Antibody Fv design against Anaerococcus ComK

The target is the ComK protein of Anaerococcus, possibly a single domain of it.

Target sequence: MDKVVAILPTIIKGVGIGCEVYTNKKVFVDRRSCEVFLKHMACERSISVKLMHKNIREILKVSRNLPYCIDAFNVFFPFKINQTENDDFRRGFVNCYYVRDIKNSTIILKNGMTLSSLNRDRALKNNFNNASKIMYMKFARDMAKMRRSMDFIDEIAL

The binder is an antibody Fv with a heavy chain (HC) and a light chain (LC), each numbered sequentially.

Starting design: VH: QVQLQQSGPELVKPGASVKMSCKASGYNIEYYNLGWVKQRTGQGLEWIGEIFPLSDTIYYNEKFKDKATLTADKSSNTAYMQLSSLTSEDSAVYFCAREISVNGYAFDYWGQGTTVTVSS VL: DIELTQSPASLSASVGETVTITCRASGNIGSYLAWYQQKQGKSPQLLVYKASTLADGVPSRFSGSGSGTQYSLKINSLQPEDFGSYYCQHKLYGRPLTFGGGTKLEIK

Backbone model:
């Protein structure tokens, strides 16, 4: 699957609120809302979103704007796009790995793509920093597991 | 620095077609919506449509759906608009303009405009 | 579709005066409103986007405000280079891009 960069809410005529999924190669529309699409990505990897968010709450000590951690290079944070009471249309999600900079309420991505937000820079940077912490911790945990597996293999070979 | 350089003026006869270009420099057109805007002499701005070259997604203003055709060539960093079946009502200046972000919905850089004159 | 109504359609003012141009939307546009300046014979130039964010290089005498359906562009202490036409503009997902009818600002 192409690497997902951003997931933005959209209205699909005759269906309701879905999402536009931006990858490094293409854009496609999905009939699921942004968060249902993210849950699907997690479910494909046998990840419970309920447990994921419980653990992230404990790690970050925050209760709102929680990132979605699909894997070490697919950690998504929310940002406000639309002024609306409908939660499914209000927020988009961006892969923190691809963020180069945040300024003027705009997320600038490494490939040159940019995303506009109704959040101020402080809120965007806070969400980005929280997602980055989770990304680093996931990467470090994955490397530690790999090291333990290699140590076991070496022990057996002796 | 971002620049949009449009092709030169066109003098054409009614019923003909014209294709104009918009060459971008300083950024990759693949990742930005590029809009096209019409302005008749002494009149306001009309949005014709836009193209997102990454996915070749095109949205037209219903008024221009049968008049304009938008394309892009990612390898030359150039967008194009073709106007067909020209009439005197098509005499105008045509601008290309880059949207500030994929969801920014404002034009931060504009081409200099291409003047089309349809004469009988 | 959203309709944008600018007022006034034309305005005469002197250098040093402060002017305000308004843009009213037919429905809530969520602060996704932009303002452009167009000098005669030139391309439009972005002044303000997201209702109140000043574009790079735009003098601080320009400011945008508003929410919901009512938006304004204010120009403090007019300079000779500020005369020309001003347009508001809106776009959002699933909506056509629309421009206001314009406001011509002339030297008194």
């Amino acid at each position: 699957m192409d690497k997902v960069v951003a997931i933005l809410p959209t209205i699909i005529k005759g269906v309701g609120i879905g999402c536009e999924v931006y990858t490094n190669k293409k854009v496609f529309v999905d009939r699921r809302s942004c968060e249902v699409f993210l849950k699907h990505m997690a479910c494909e990897r046998s990840i419970s979103v309920k447990l994921m968010h419980k653990n992230i709450r404990e790690i970050l000590k925050v209760s709102r704007n929680l990132p979605y951690c699909i894997d070490a290079f697919n950690v998504f944070f929310p940002f406000k796009i639309n002024q609306t009471e409908n939660d499914d249309f209000r927020r988009g999600f961006v892969n923190c790995y691809y963020v180069r900079d945040i300024k003027n309420s705009t997320i600038i991505l490494k490939n040159g793509m940019t995303l506009s937000s109704l959040n101020r820079d402080r809120a965007l940077k806070n969400n980005f920093n929280n997602a980055s912490k989770i990304m680093y911790m996931k990467f470090a945990r994955d490397m530690a597991k790999m090291r333990r597996s290699m140590d076991f293999i070496d022990e057996i070979a002796l | 620095q971002v620049q949009l350089q449009q092709s030169g003026p066109e003098l054409v006869k009614p019923g003909a077609s014209v294709k104009m270009s918009c060459k971008a420099s300083g950024y990759n057109i693949e990742y930005y919506n590029l809009g096209w805007v019409k302005q008749r002499t002494g009149q306001g701005l009309e949005w014709i449509g836009e193209i997102f070259p990454l996915s070749d997604t095109i949205y037209y203003n219903e008024k221009f759906k049968d008049k304009a055709t938008l394309t892009a060539d990612k390898s030359s960093n150039t967008a194009y608009m073709q106007l067909s079946s020209l009439t005197s009502e098509d005499s105008a200046v045509y601008f290309c303009a880059r949207e500030i972000s994929v969801n920014g919905y404002a034009f931060d850089y504009w081409g200099q405009g291409t003047t089309v004159t349809v004469s009988s | 579709d959203i309709e944008l109504t600018q007022s006034p359609a034309s305005l005469s003012a002197s250098v040093g005066e402060t002017v305000t141009i308004t843009c009213r939307a037919s429905g809530n546009i969520g602060s996704y409103l932009a303002w452009y300046q167009q000098k005669q014979g030139k391309s439009p130039q972005l002044l303000v986007y997201k209702a109140s964010t000043l574009a790079d290089g735009v003098p601080s005498r320009f400011s945008g405000s508003g929410s919901g359906t009512q938006y304004s562009l204010k120009i403090n202490s007019l300079q000779p280079e500020d005369f020309g036409s001003y347009y508001c503009q809106h776009k959002l997902y699933g909506r056509p891009l629309t421009f206001g009818g314009g406001t011509k600002l002339e030297i008194k």

The site is a group of target strands and their adjoining loops. At the start, the third HC loop (CDR-H3) lies along target Thr114 to Ser116 and also reaches Leu8, Tyr22 and Met113. HC Tyr31 rests on target Asn111 and Met113, and LC Tyr93 on target Glu20. All structures and outcomes here are computed predictions, and real binding may differ. Each round makes its swaps on the template, the best design so far.

Round 1. Tyrosine goes in place of HC Ser101, which packs against target Thr114 and Leu115 and hydrogen bonds to Ser116. Histidine goes in place of LC Tyr93, which touches target Glu20. Following these swaps, the binder is predicted to bind less tightly, and the template stays. The variant has no reliable pose. A ring may be too large for the serine's space, but the two swaps cannot be judged separately.

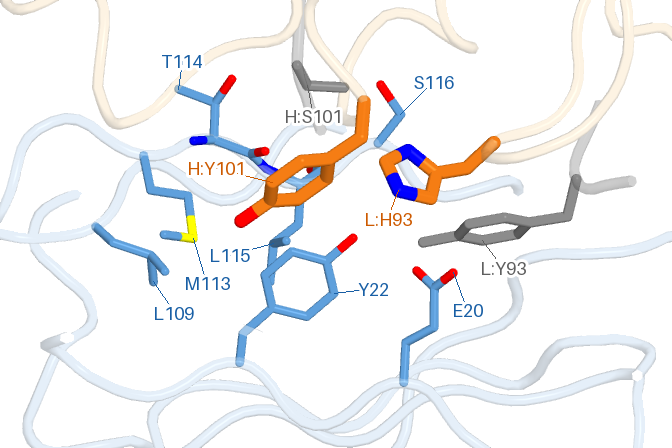
HC Ser101 to tyrosine and LC Tyr93 to histidine, overlaid on the earlier pose near target Glu20 and Thr114 to Ser116, with old side chains gray, new ones orange and target residues blue. The close-ups each come from a single predicted structure, whose polar contacts are dashed; the discussion ignores those that don't recur across predictions.

Round 2. Proline goes in place of LC Tyr49, a framework residue with no steady target contact. Predicted binding is about preserved, and the swap is not kept. Proline makes no steady contact either. CDR-H3 shifts its contacts, gaining some with target Ile81, Leu115 and Ser116 while HC Asn103 leaves Leu8, apparently an even trade.

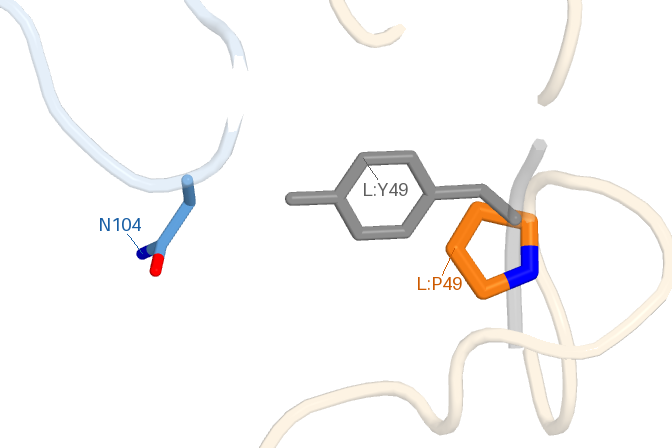
LC Tyr49 to proline, shown with target Asn104.

Round 3. Tyrosine goes in place of HC Asn33, a CDR-H1 residue that does not steadily touch the target. The variant is predicted to outperform the template by a wide margin, and replaces it. HC Tyr33 hydrogen bonds to target Tyr22, while in CDR-H2, HC Leu54 meets target Asn24 and HC Ser55 meets Lys26. The longer side chain probably spans a gap that asparagine cannot, helping the neighbouring loop settle.

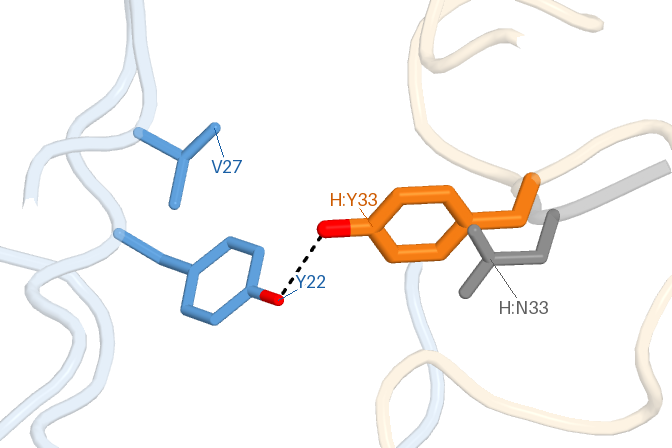
HC Asn33 to tyrosine, with target Tyr22 and Val27.

Round 4. Tyrosine goes in place of LC Gly30 in CDR-L1, which has no steady contact. Leucine goes in place of LC Tyr93 in CDR-L3, which now only grazes target Thr10, Ile11 and Glu20. With both swaps, the binder is expected to bind more tightly, and it becomes the template. LC Tyr30 and LC Leu92 pack against target Phe89, LC Leu93 lies on Leu8, Thr10 and Glu20, and HC Thr57 picks up Val27. Burying more nonpolar surface is a plausible reason, though either swap could supply the gain.

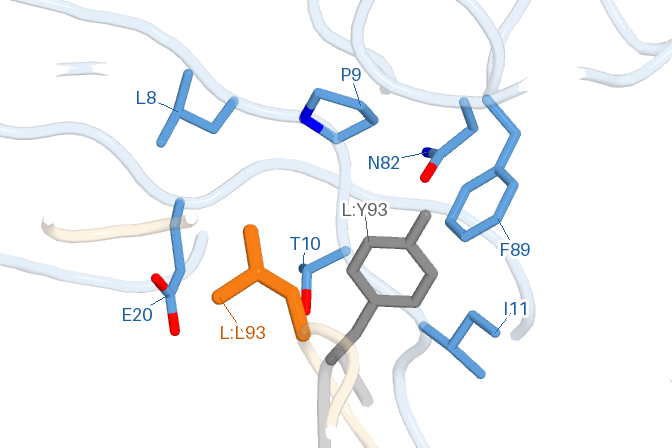
LC Tyr93 to leucine, with target Leu8, Thr10, Ile11 and Glu20.

Round 5. Arginine goes in place of HC Ser55, which touches target Lys26. Lysine goes in place of LC Tyr32, which hydrogen bonds to the backbone of target Ile81. Modelled binding is diminished, and both swaps are dropped. HC Arg55 keeps Lys26 and adds a hydrogen bond to the backbone of target Lys25. LC Lys32 retains the Ile81 bond, while HC Ser101 loses target Leu115. Positive charge beside the target lysines, or the loss of an aromatic ring, may outweigh the added bond.

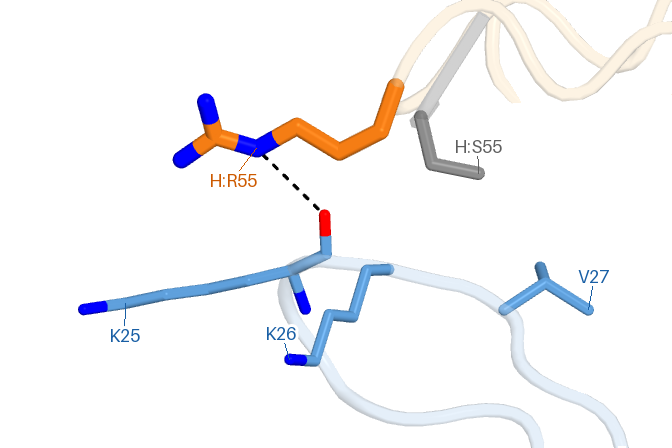
HC Ser55 to arginine, with target Lys25, Lys26 and Val27.

Round 6. Aspartate goes in place of HC Leu54, which now packs against target Lys25. Glutamine goes in place of LC Tyr30, which rests on target Phe89. The pair is predicted to fall far short of the template, which stays. HC Asp54 only brushes target Thr23 and Lys25, LC Gln30 still meets Phe89, and LC Tyr32 gains packing on Ile81. Both swaps trade nonpolar surface for polar groups, a likely cost that the aspartate's charge near a lysine does not appear to repay.

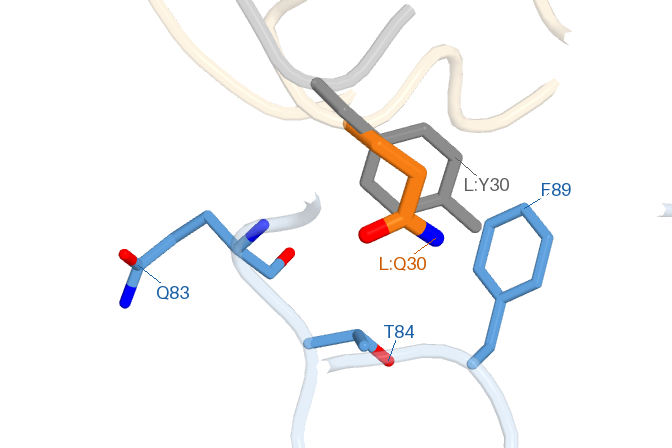
LC Tyr30 to glutamine, with target Gln83, Thr84 and Phe89.

Round 7. Arginine goes in place of HC Ser101, which lies against target Thr114 and Leu115 and hydrogen bonds to Ser116. Following this swap, the binder is predicted to bind far less tightly, so serine stays. No dependable pose emerges. Taken with round 1, this suggests that a large side chain does not fit where CDR-H3 meets the target strand.

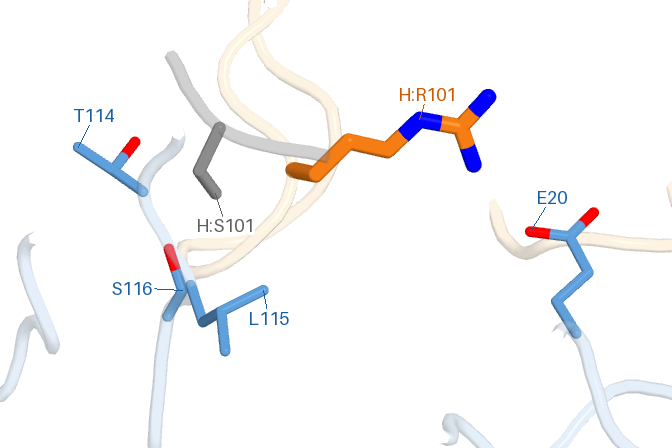
HC Ser101 to arginine, overlaid on the earlier pose with target Glu20 and Thr114 to Ser116.

Round 8. Threonine goes in place of HC Leu54, the residue against target Lys25. Predicted binding is weakened, and the template is unchanged. HC Thr54 still touches Lys25, but HC Thr57 loses target Val27. Leucine probably covers the hydrocarbon stem of the lysine better than this shorter, more polar residue does.

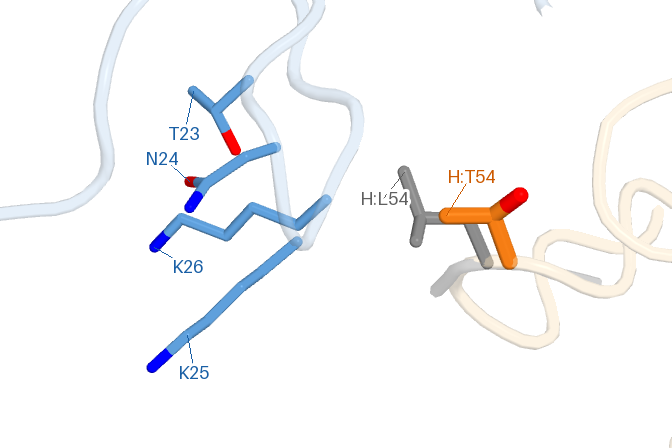
HC Leu54 to threonine, with target Thr23 to Lys26.

Round 9. Valine goes in place of HC Phe52, which packs against target Tyr22 and Val27, and glutamate in place of HC Leu54, next to target Lys25. The variant is expected to underperform the template badly and is set aside. Its pose is too uncertain to read contacts from. Shrinking one hydrophobic residue and charging another may strip CDR-H2 of its hold, though their shares are unknown.

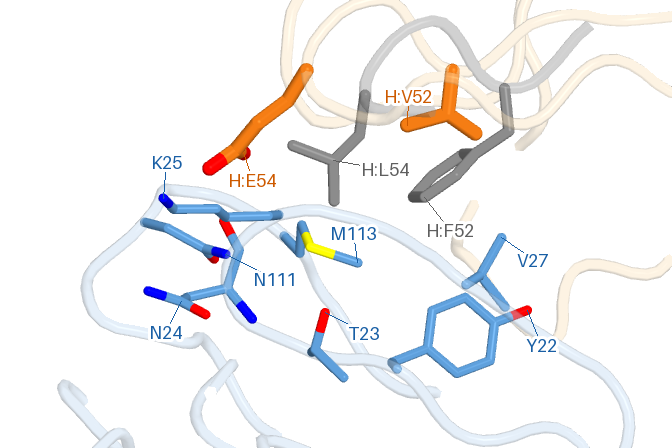
HC Phe52 to valine and HC Leu54 to glutamate, with target Tyr22, Lys25 and Val27.

Round 10. Asparagine goes in place of HC Tyr33, which both packs against and hydrogen bonds to target Tyr22. Leucine goes in place of HC Phe52, which touches target Tyr22 and Val27. After these swaps, the binder is predicted to bind much less tightly, and neither is kept. HC Asn33 has no steady contact, HC Leu52 reaches only Val27, and HC Thr57 loses Val27. Target Tyr22 is left without these aromatic partners. Undoing round 3 could explain much of the drop, so the leucine's own cost is unclear.

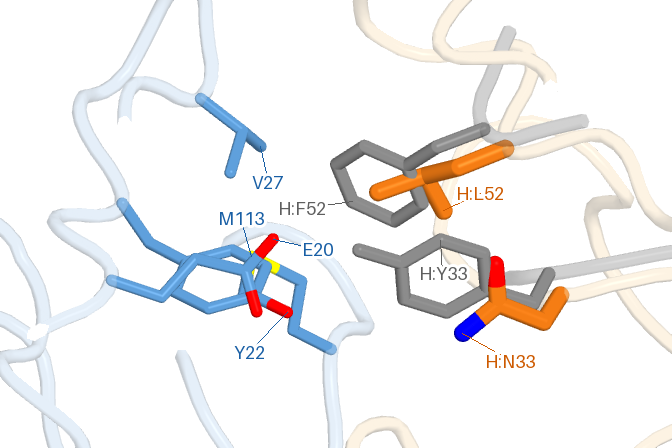
HC Tyr33 to asparagine and HC Phe52 to leucine, with target Glu20, Tyr22, Val27 and Met113.

Round 11. Isoleucine goes in place of HC Leu54, beside target Lys25, and threonine in place of HC Ser55, beside target Lys26. Computed binding is reduced, and the template holds. HC Ile54 leaves Lys25 and only grazes target Asn111, while HC Thr55 spreads over Lys25 to Val27. HC Tyr31 bonds to the Asn111 backbone, HC Phe52 gains target Met113, and target Leu115 passes from HC Ser101 to HC Val102. These contacts do not readily explain the loss. Adjacent beta-branched residues may suit the loop poorly.

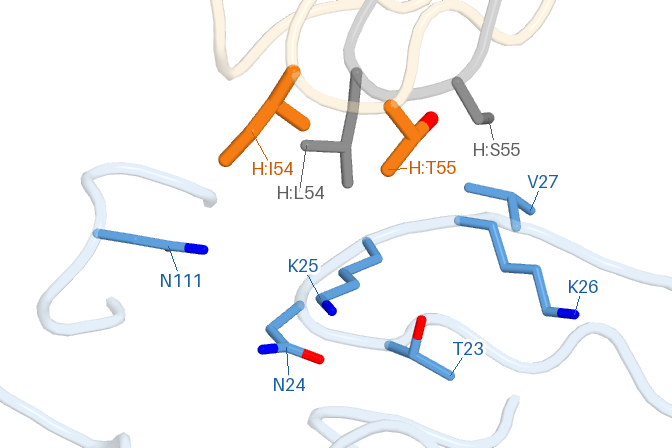
HC Leu54 to isoleucine and HC Ser55 to threonine, with target Lys25 to Val27 and Asn111.

Round 12. Proline goes in place of HC Asn103, which touches target Leu8 and Ser116 and hydrogen bonds to the Ser116 backbone. Glycine goes in place of LC Tyr30, which sits on target Phe89. The variant is predicted to rank far below the template and is discarded. It has no trustworthy pose. Earlier designs dock with LC Gly30, so suspicion leans toward the proline, which cannot donate a hydrogen bond and constrains the loop, but it is not tested alone.

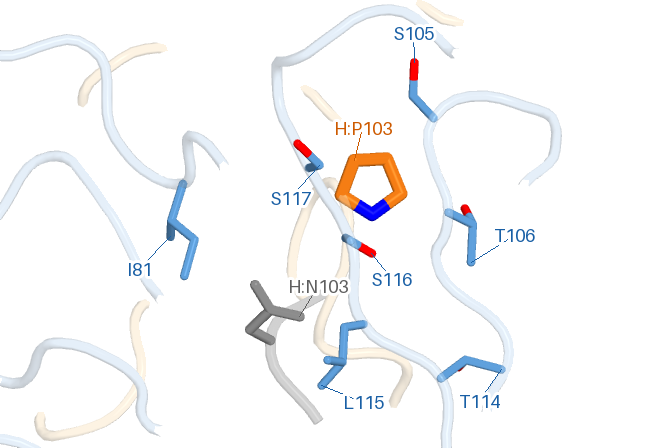
HC Asn103 to proline, overlaid on the earlier pose with target Ile81 and Thr114 to Ser117.

Round 13. Serine goes in place of HC Tyr31, which rests on target Asn111 and Met113. Valine goes in place of LC Ser31, which has no steady contact. Following these swaps, the binder is expected to bind more tightly, and it becomes the template. HC Ser31 hydrogen bonds to the Asn111 backbone and packs against target Gly112 and Met113. HC Phe52 gains Met113, and HC Asn103 loses target Leu8. The smaller residue may let CDR-H1 sit closer. LC Val31 makes no steady contact, but an indirect contribution cannot be excluded.

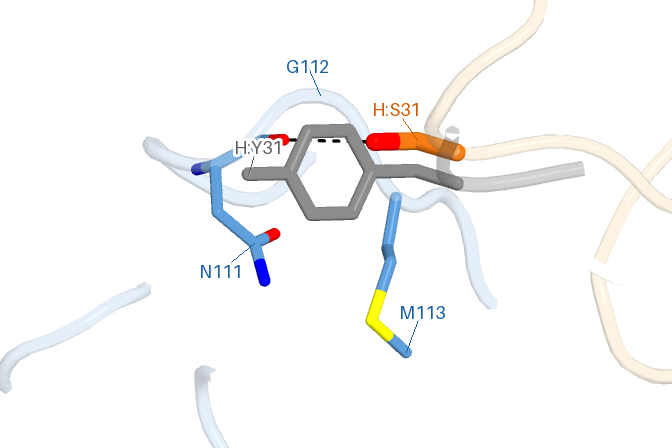
HC Tyr31 to serine, with target Asn111, Gly112 and Met113.

Round 14. Glycine goes in place of HC Ser101, which now touches target Thr114 and hydrogen bonds to Ser116. Predicted binding is diminished, so serine remains. HC Gly101 scarcely reaches Thr114, and the Ser116 bond is gone. Farther off, LC Leu93 loses its backbone bond with target Ile11, and LC Arg95 its packing there. Smallness alone seems insufficient: the serine hydroxyl probably helps position the binder.

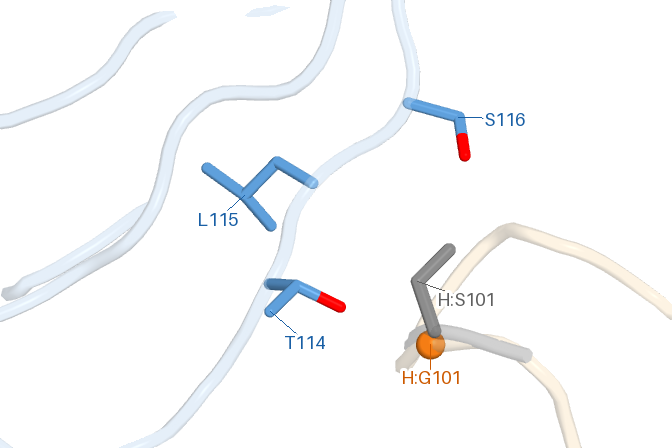
HC Ser101 to glycine, with target Thr114, Leu115 and Ser116.

Round 15. Alanine goes in place of HC Tyr33, the hydrogen-bonding partner of target Tyr22. Isoleucine goes in place of HC Val102, which packs against target Tyr22 and Met113 and pairs backbone to backbone with Thr114. The pair is predicted to trail the template by far and is not adopted. HC Ala33 has no steady contact. HC Ile102 keeps the valine's contacts and adds target Leu115, while HC Asn103 gains target Ile81 and LC Val31 gains Leu118. Given rounds 3 and 10, losing the tyrosine is the likelier cause, though isoleucine is not tested alone.

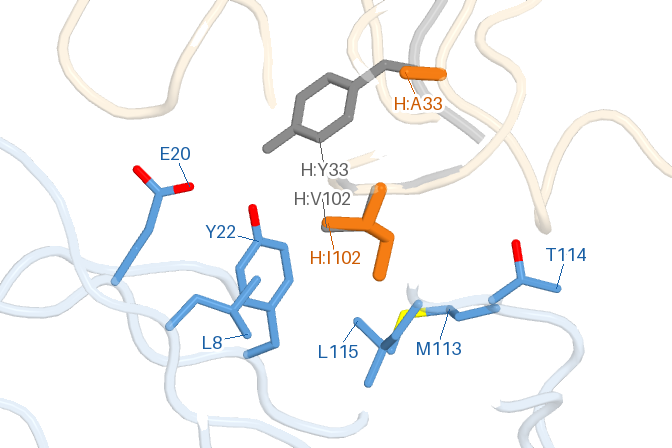
HC Tyr33 to alanine and HC Val102 to isoleucine, with target Tyr22 and Met113 to Leu115.

The best design is the round 13 template, which differs from the start by HC Ser31, HC Tyr33, LC Tyr30, LC Val31 and LC Leu93. It is predicted to bind far better than the starting design, with a confidently modelled interface.

Final design: VH: QVQLQQSGPELVKPGASVKMSCKASGYNIESYYLGWVKQRTGQGLEWIGEIFPLSDTIYYNEKFKDKATLTADKSSNTAYMQLSSLTSEDSAVYFCAREISVNGYAFDYWGQGTTVTVSS VL: DIELTQSPASLSASVGETVTITCRASGNIYVYLAWYQQKQGKSPQLLVYKASTLADGVPSRFSGSGSGTQYSLKINSLQPEDFGSYYCQHKLLGRPLTFGGGTKLEIK

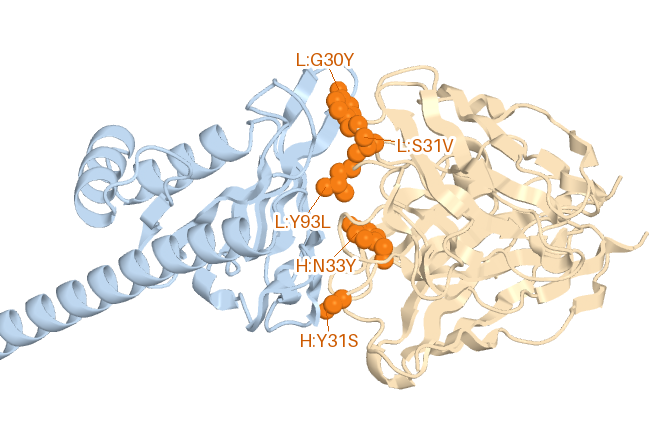
The final complex, with the target pale blue, the binder pale orange and side chains that differ from the start as orange spheres.

The predictions favor surrounding target Tyr22 with HC Tyr33, HC Phe52 and HC Val102, and the tyrosine has the clearest support of any swap. Along target Thr114 to Ser116, they favor compact residues that hydrogen bond: HC Ser101 and HC Asn103, flanking the backbone pairing of HC Val102. Leucine is preferred at HC 54, against target Lys25, with HC Ser55 beside Lys26. On evidence from paired swaps, they also favor a small polar residue at HC 31 by target Asn111, an aromatic at LC 30 on target Phe89, and leucine at LC 93 by target Leu8 and Thr10.

The predictions argue against bulk or glycine at HC 101, a short side chain at HC 33, and threonine at HC 54. Less certainly, they disfavor proline at HC 103, smaller residues at HC 52, and charged residues at HC 54 or 55, even acidic ones at HC 54 that seem to complement the target's lysines.